# Mutating a minibinder against a Geobacter cohesin domain-containing protein

The target was a cohesin domain-containing protein from Geobacter pickeringii.

Target sequence: MLGWAALALGACGGGGGNGTPAAPAQAPPTSQAPSGPAVELAALSGSAYVLAGHALKNVGGMQVDIAYDPAKLANPRVTQGAMVTGGAFVVNTNLAGEVRIALVTSPPLAGDGTLATLSFDQAAGTTGGIMSVAVSVYDQNGAVLPISIIPPTP

Starting binder: SLELKEMYEERRKRHKKESLQEMTRQFEEEIAKYRRENAGAVEAAEAYVELSRKRFYANLEKVVDEFVKPTPAEKAVD

All structures and changes in binding described here were computed, not measured.

## Variant 1: R55V and K62L

With R55V and K62L in the binder's second helix, predicted affinity fell sharply. Valine kept the arginine's contacts with target P108 and Q140 but exchanged S106 for G60. Leucine still lay against target Y138 and G142, though it could not donate the lysine's hydrogen bond to the G142 backbone. Binder K69 also lost its hydrogen bond to target Q63. Neither mutation could be blamed alone, and the starting design was retained.

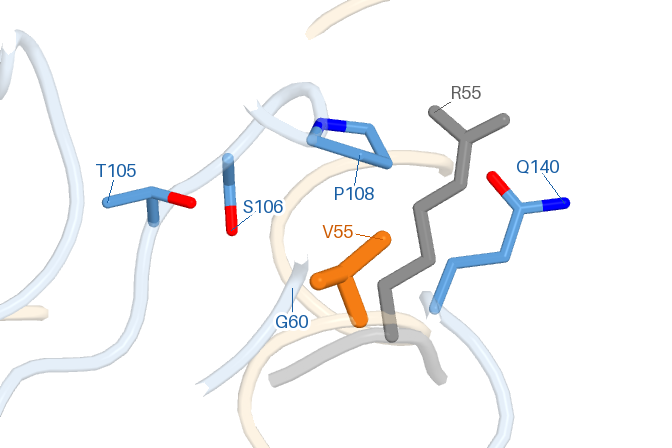
R55V near target G60, S106, P108 and Q140, with the old side chain gray, the new one orange and target residues blue. These views use one predicted model apiece and draw its polar contacts as dashes; the text follows the consensus of the predictions, so the two can differ.

## Variant 2: E22I and F27Q

The first-helix pair E22I and F27Q was predicted to be strongly deleterious. Binder E22 had only grazed target V90, and binder F27 the target's G86, G87 and S106. The variant could not be placed reliably, and such marginal contacts did not explain why.

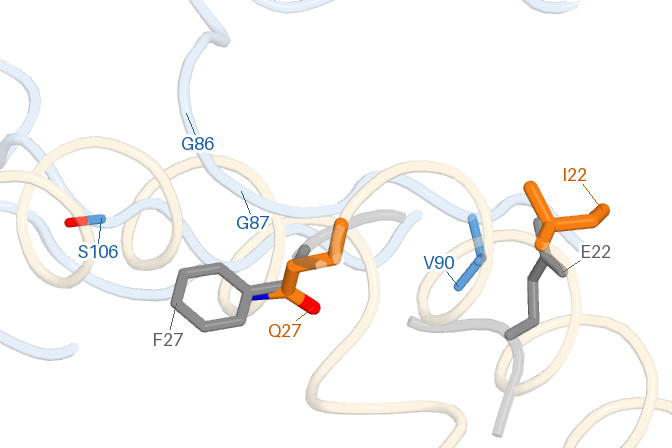
F27Q and E22I overlaid on the earlier pose, near target G86, G87, V90 and S106.

## Variant 3: R55L and F67H

Predicted affinity dropped steeply with R55L and F67H, and no dependable complex emerged. Binder R55 had rested on target loops, while F67, late in the second helix, had covered target strand residues V90 to N92 and R100 to A102. The smaller, more polar histidine may have suited that largely hydrophobic patch poorly, though its effect was not isolated.

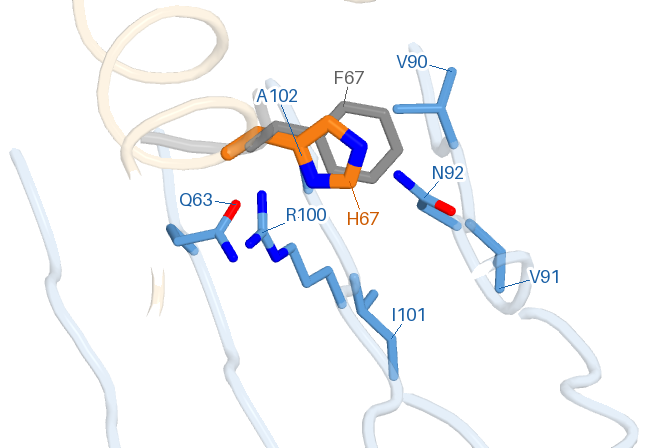
F67H among target V90, N92, R100 and A102.

## Variant 4: F56L and N59W

F56L and N59W, midway along the second helix, greatly lowered predicted affinity. Binder F56 had leaned on target A88 and V104, and binder N59 had met target G61 and V104 while hydrogen bonding to the D139 backbone. Tryptophan may have been too bulky so near the main chain, but there was no trustworthy structure to check.

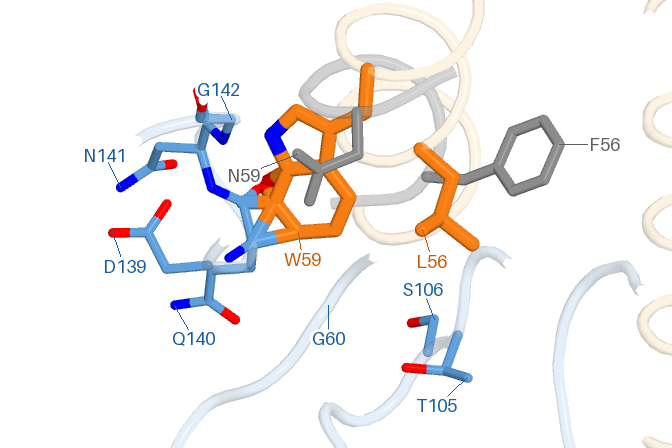
N59W and F56L near target G60, S106, D139 and Q140.

## Variant 5: F27M and K69G

Combining F27M with K69G was predicted to be highly deleterious and left the binder's placement uncertain. Binder F27 had been peripheral. K69, in the loop after the second helix, had formed a salt bridge with target D65, a hydrogen bond to Q63 and a backbone hydrogen bond to R100. Glycine removed the charged side chain and perhaps loosened the loop.

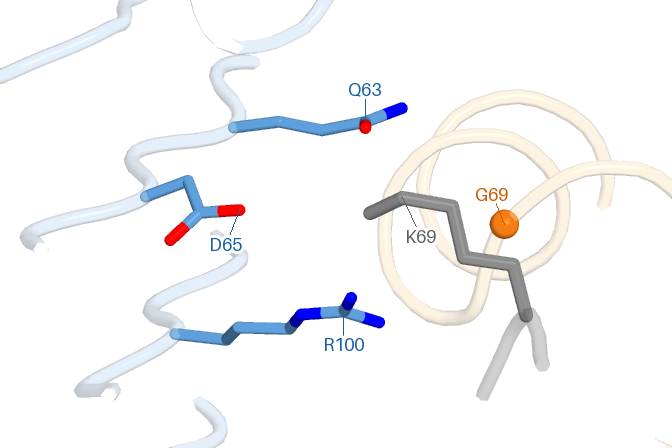
K69G beside target Q63, D65 and R100.

## Variant 6: H15E and Q26H

H15E and Q26H, in the first helix, brought a large fall in predicted affinity. Binder position 15 only brushed target N92 before and after. Histidine at 26 stayed on target A88 but lacked the glutamine's hydrogen bond to the F89 backbone, possibly because the ring could not match its reach. Binder E30 also left target G86.

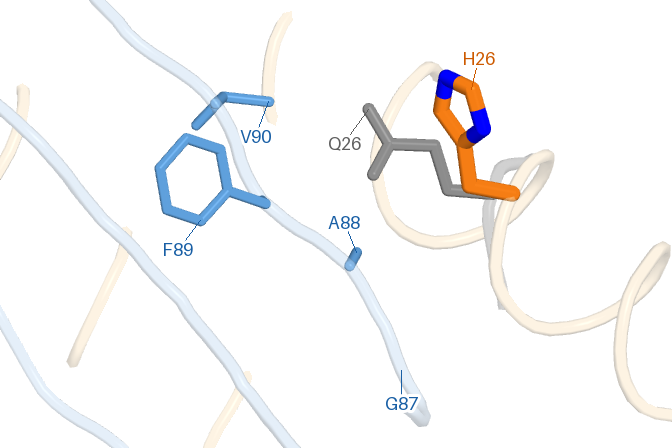
Q26H alongside target G87, A88, F89 and V90.

## Variant 7: E22W and V63W

Predicted affinity plunged with E22W and V63W, and the binding mode was unresolved. Binder E22 had been at the margin, whereas V63, on the second helix, had nestled among target G61, A102, V104 and Y138. Crowding by a large indole there was a plausible cause.

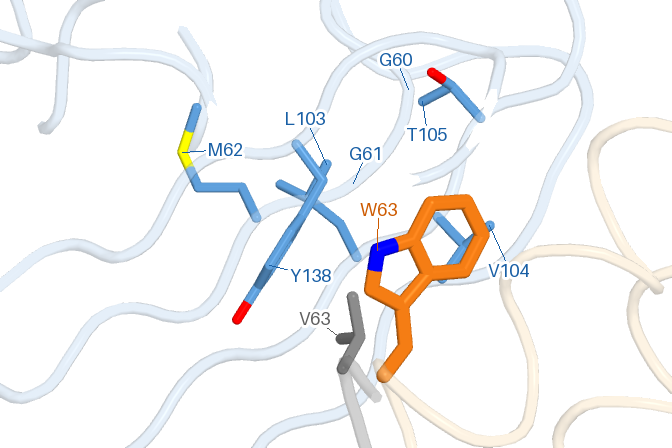
V63W superimposed on the earlier pose, near target G61, V104 and Y138.

## Variant 8: K62E and V68L

K62E with V68L was predicted to be severely deleterious, so the starting binder remained the best design so far. Binder V68, ending the second helix, had scarcely reached target R100. Glutamate at 62 could not replace the lysine's hydrogen bond to the target's G142 backbone, and its charge might have been unwelcome near backbone carbonyls. No reliable model was available to confirm this.

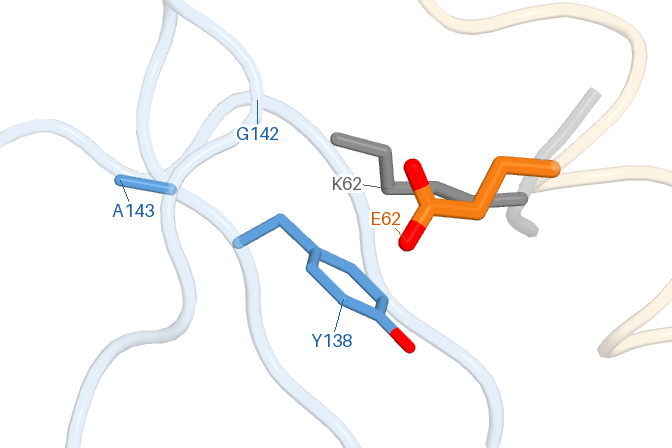
K62E overlaid on the earlier pose, beside target Y138, G142 and A143.

## Variant 9: L60M and F67M

Predicted affinity rose with L60M and F67M, making this the best design so far. Binder position 60, in the second helix, only skimmed target V104 with either residue. Methionine at 67 kept target V90, R100 and A102 and the backbone hydrogen bond to R100, giving up V91, N92 and I101 while reaching Q63. A flexible, nonpolar chain appeared compatible with this patch, although the contacts did not clearly explain the gain.

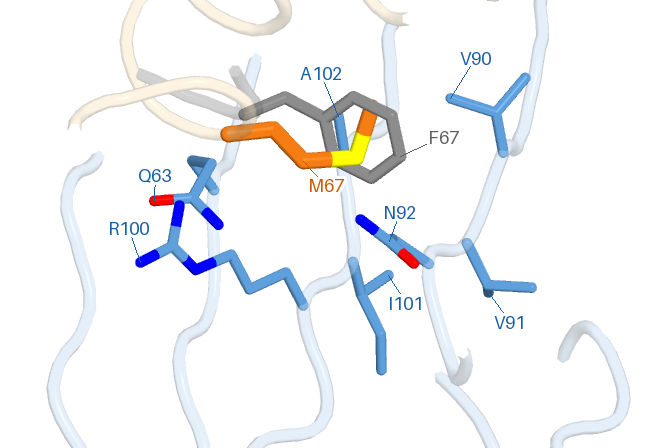
F67M among target Q63, V90, R100 and A102.

## Variant 10: S19T and M60L

Adding S19T in the first helix along with the reversion M60L was predicted to be beneficial, and both were carried forward. The two positions remained in glancing contact with target V90 and V104, respectively. Elsewhere, binder V63 regained target V104 and binder M67 picked up target V91 and N92, while other contacts lapsed. The benefit may have come indirectly, from how the helices settled.

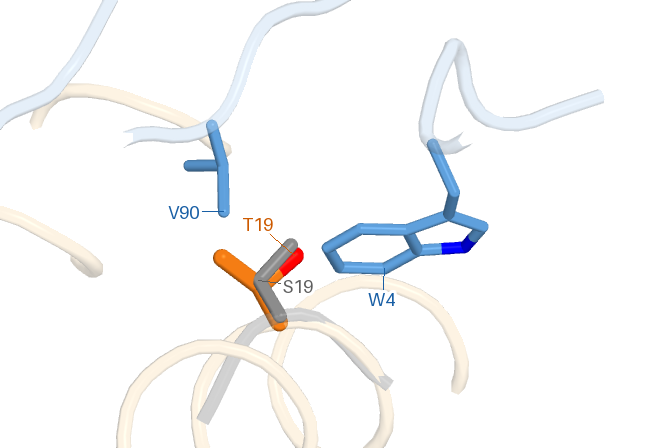
S19T near target W4 and V90, with the old binder overlaid on the new pose.

## Variant 11: Q26K and F27Y

The adjacent mutations Q26K and F27Y sent predicted affinity far below that of variant 10. Lysine preserved the contact with target A88 and the hydrogen bond to the F89 backbone, and tyrosine settled on target G87. Binder E30 lost target G86 and binder N59 lost target V104, but other contacts formed, leaving the size of the drop unexplained.

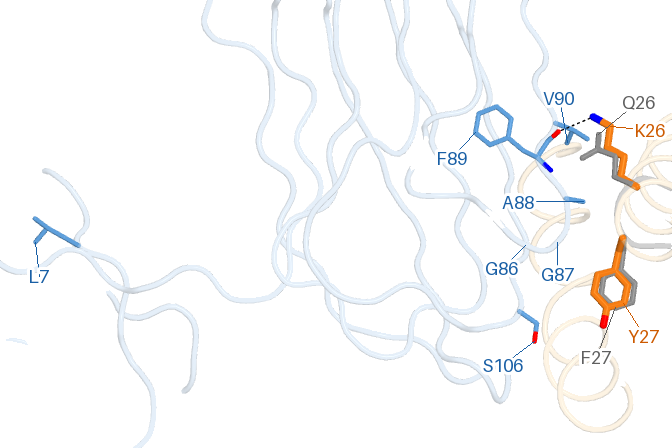
Q26K and F27Y beside target G86, G87, A88 and F89.

## Variant 12: F56V and K69E

F56V and K69E were predicted to be strongly deleterious and gave no credible complex. Valine offered less surface than the ring that had covered target A88 and V104. Glutamate put a negative charge where lysine had paired with target D65, a likely repulsion despite the target's positive R100 nearby.

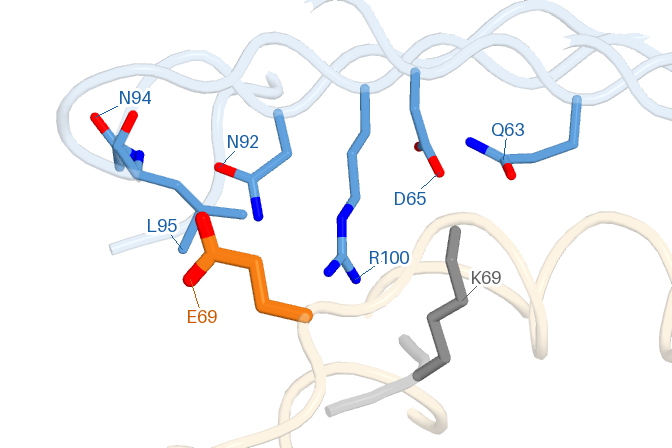
K69E superimposed on the earlier pose, near target Q63, D65 and R100.

## Variant 13: K62L and M67F

With K62L and the reversion M67F, predicted affinity rose, and this became the best design so far. Phenylalanine met the same target residues as methionine had, perhaps filling the patch more rigidly. Leucine kept target G142 but lost the hydrogen bond to it and the contact with Y138, so these appeared dispensable here. Binder F56 gained target G87. Credit could not be divided, and K62L had fared very differently in variant 1.

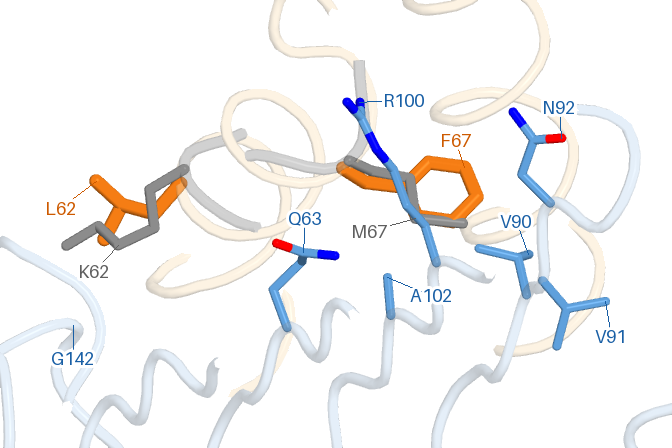
M67F and K62L with target V90, R100, A102 and G142.

## Variant 14: Y48L and N59L

Predicted affinity fell relative to variant 13 with the second-helix mutations Y48L and N59L. Binder position 48 lost its faint contact with target S106 and P107. Leucine at 59 kept target V104 and added G60 and Q140, but forfeited the hydrogen bond to the D139 backbone. The extra nonpolar contact may have been a poor substitute.

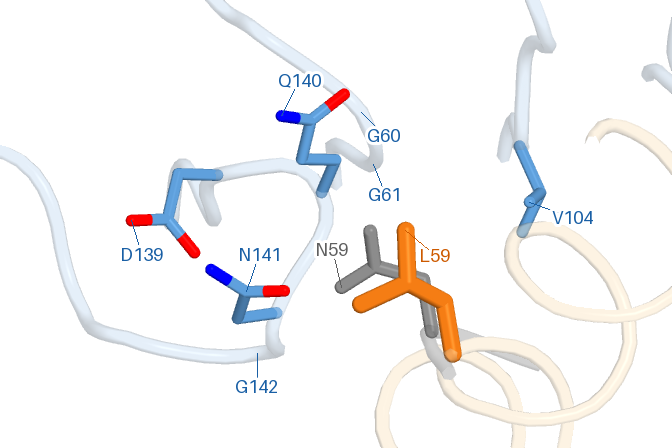
N59L among target G60, V104, D139 and Q140.

## Variant 15: E66V and K69A

A large loss of predicted affinity followed E66V and K69A. Valine, late in the second helix, touched target Q63 as glutamate had. Alanine retained the backbone hydrogen bond to target R100 but lost the D65 salt bridge and Q63 hydrogen bond, suggesting that the lysine side chain mattered. Binder F56 also came away from target G87 and A88.

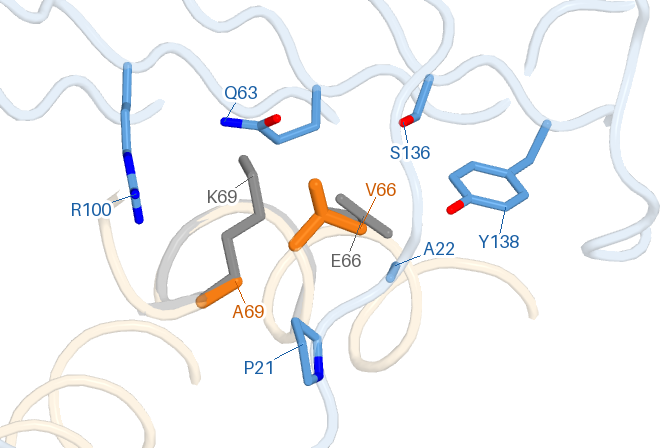
E66V and K69A near target Q63, R100 and Y138, with the old binder overlaid on the new pose.

## Variant 16: F56V and K69Y

Pairing F56V with K69Y was predicted to be deleterious. Valine held target V104 and reached S106 but left G87 and A88. Tyrosine lay against target N94, abandoning the lysine's polar bonds, and binder F67 lost its backbone hydrogen bond to target R100. The ring apparently could not hold this end of the binder as lysine had, though either mutation could have contributed.

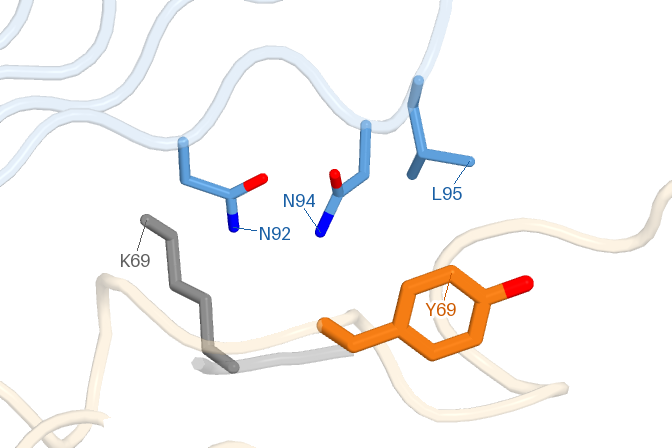
K69Y near target N92, N94 and L95, with the old binder superimposed on the new pose.

## Variant 17: E30Q and R55V

E30Q and R55V were predicted to be roughly neutral and were not kept. Glutamine, in the first helix, eased away from target G86, while valine kept target Q140 but lost P108. Binder Y48 gained a hydrogen bond to the target's S106 backbone and a contact with P107, possibly compensating. Neither original charge seemed essential against these loops.

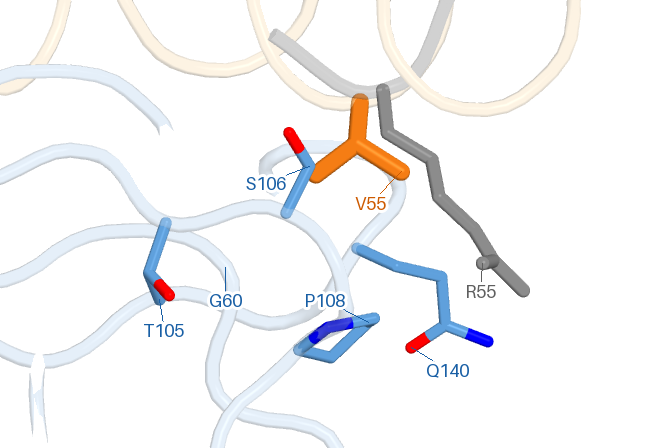
R55V near target G60, S106, P108 and Q140.

## Variant 18: E66R and K69L

Predicted affinity declined with E66R and K69L. Previously just resting on target Q63, binder position 66 now hydrogen bonded to it and made a backbone hydrogen bond to R100. Leucine at 69 hovered near target N92, N94 and L95. Arginine thus took over some of the lysine's partners, but the salt bridge to target D65 went unreplaced, which may explain the shortfall.

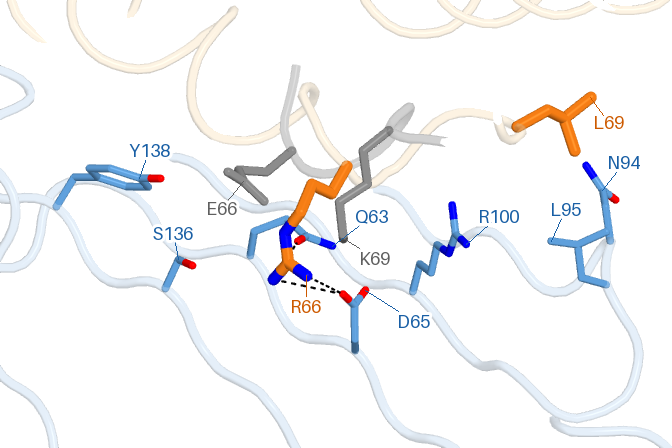
E66R and K69L with target Q63, D65, L95 and R100.

## Variant 19: N59S and K69E

N59S and K69E were predicted to be highly deleterious, with no convincing placement on the target. Serine may have been too short to reach the target's D139 backbone as asparagine had, and glutamate again reversed the charge that had complemented target D65.

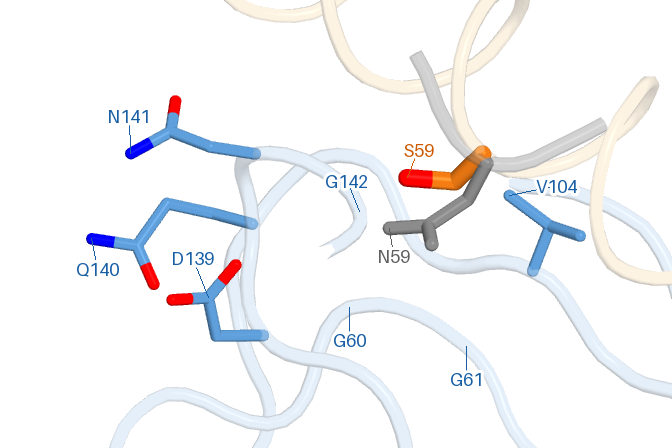
N59S overlaid on the earlier pose, near target G60, V104 and D139.

## The final design and what the predictions favor

Variant 13 was the best overall: SLELKEMYEERRKRHKKETLQEMTRQFEEEIAKYRRENAGAVEAAEAYVELSRKRFYANLELVVDEFVKPTPAEKAVD

After the reversions, it differed from the start only by S19T and K62L. Its interface was modelled with confidence and its predicted affinity was far higher, a gain that those residues' direct contacts did not readily explain.

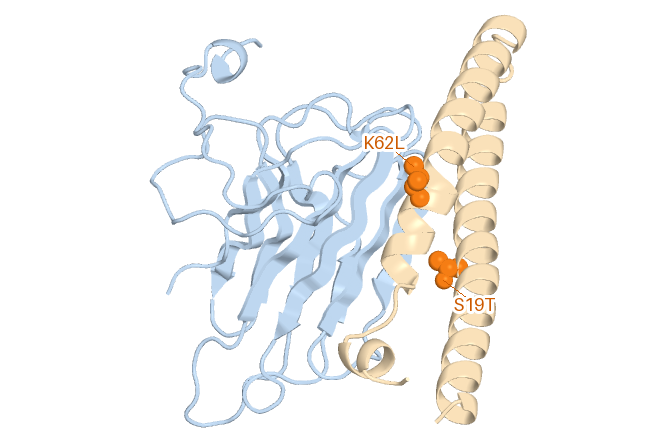
The final complex, with the target pale blue, the binder pale orange and the S19T and K62L side chains as orange spheres.

Because mutations came in pairs, preferences at single positions remain inferences. The predictions favor hydrophobic binder residues over the target strands bearing A88, V90, A102 and V104: methionine at 23, which was never varied, phenylalanine at 56, a compact valine at 63, and phenylalanine or methionine at 67. Around that core they favor well-placed polar groups, with binder Q26 and N59 bonding to the target backbone at F89 and D139, and binder K69 engaging target D65 and Q63. Every variant that replaced this lysine lost predicted affinity.

Binder positions 30 and 55 appeared more forgiving, and leucine suited 62, though only in some combinations. The predictions argue against tryptophan at binder positions 59 or 63, a smaller residue at 56, histidine at 26 or 67, negative charge at 62 or 69, and trading the polar bonds at 59 and 69 for nonpolar contact.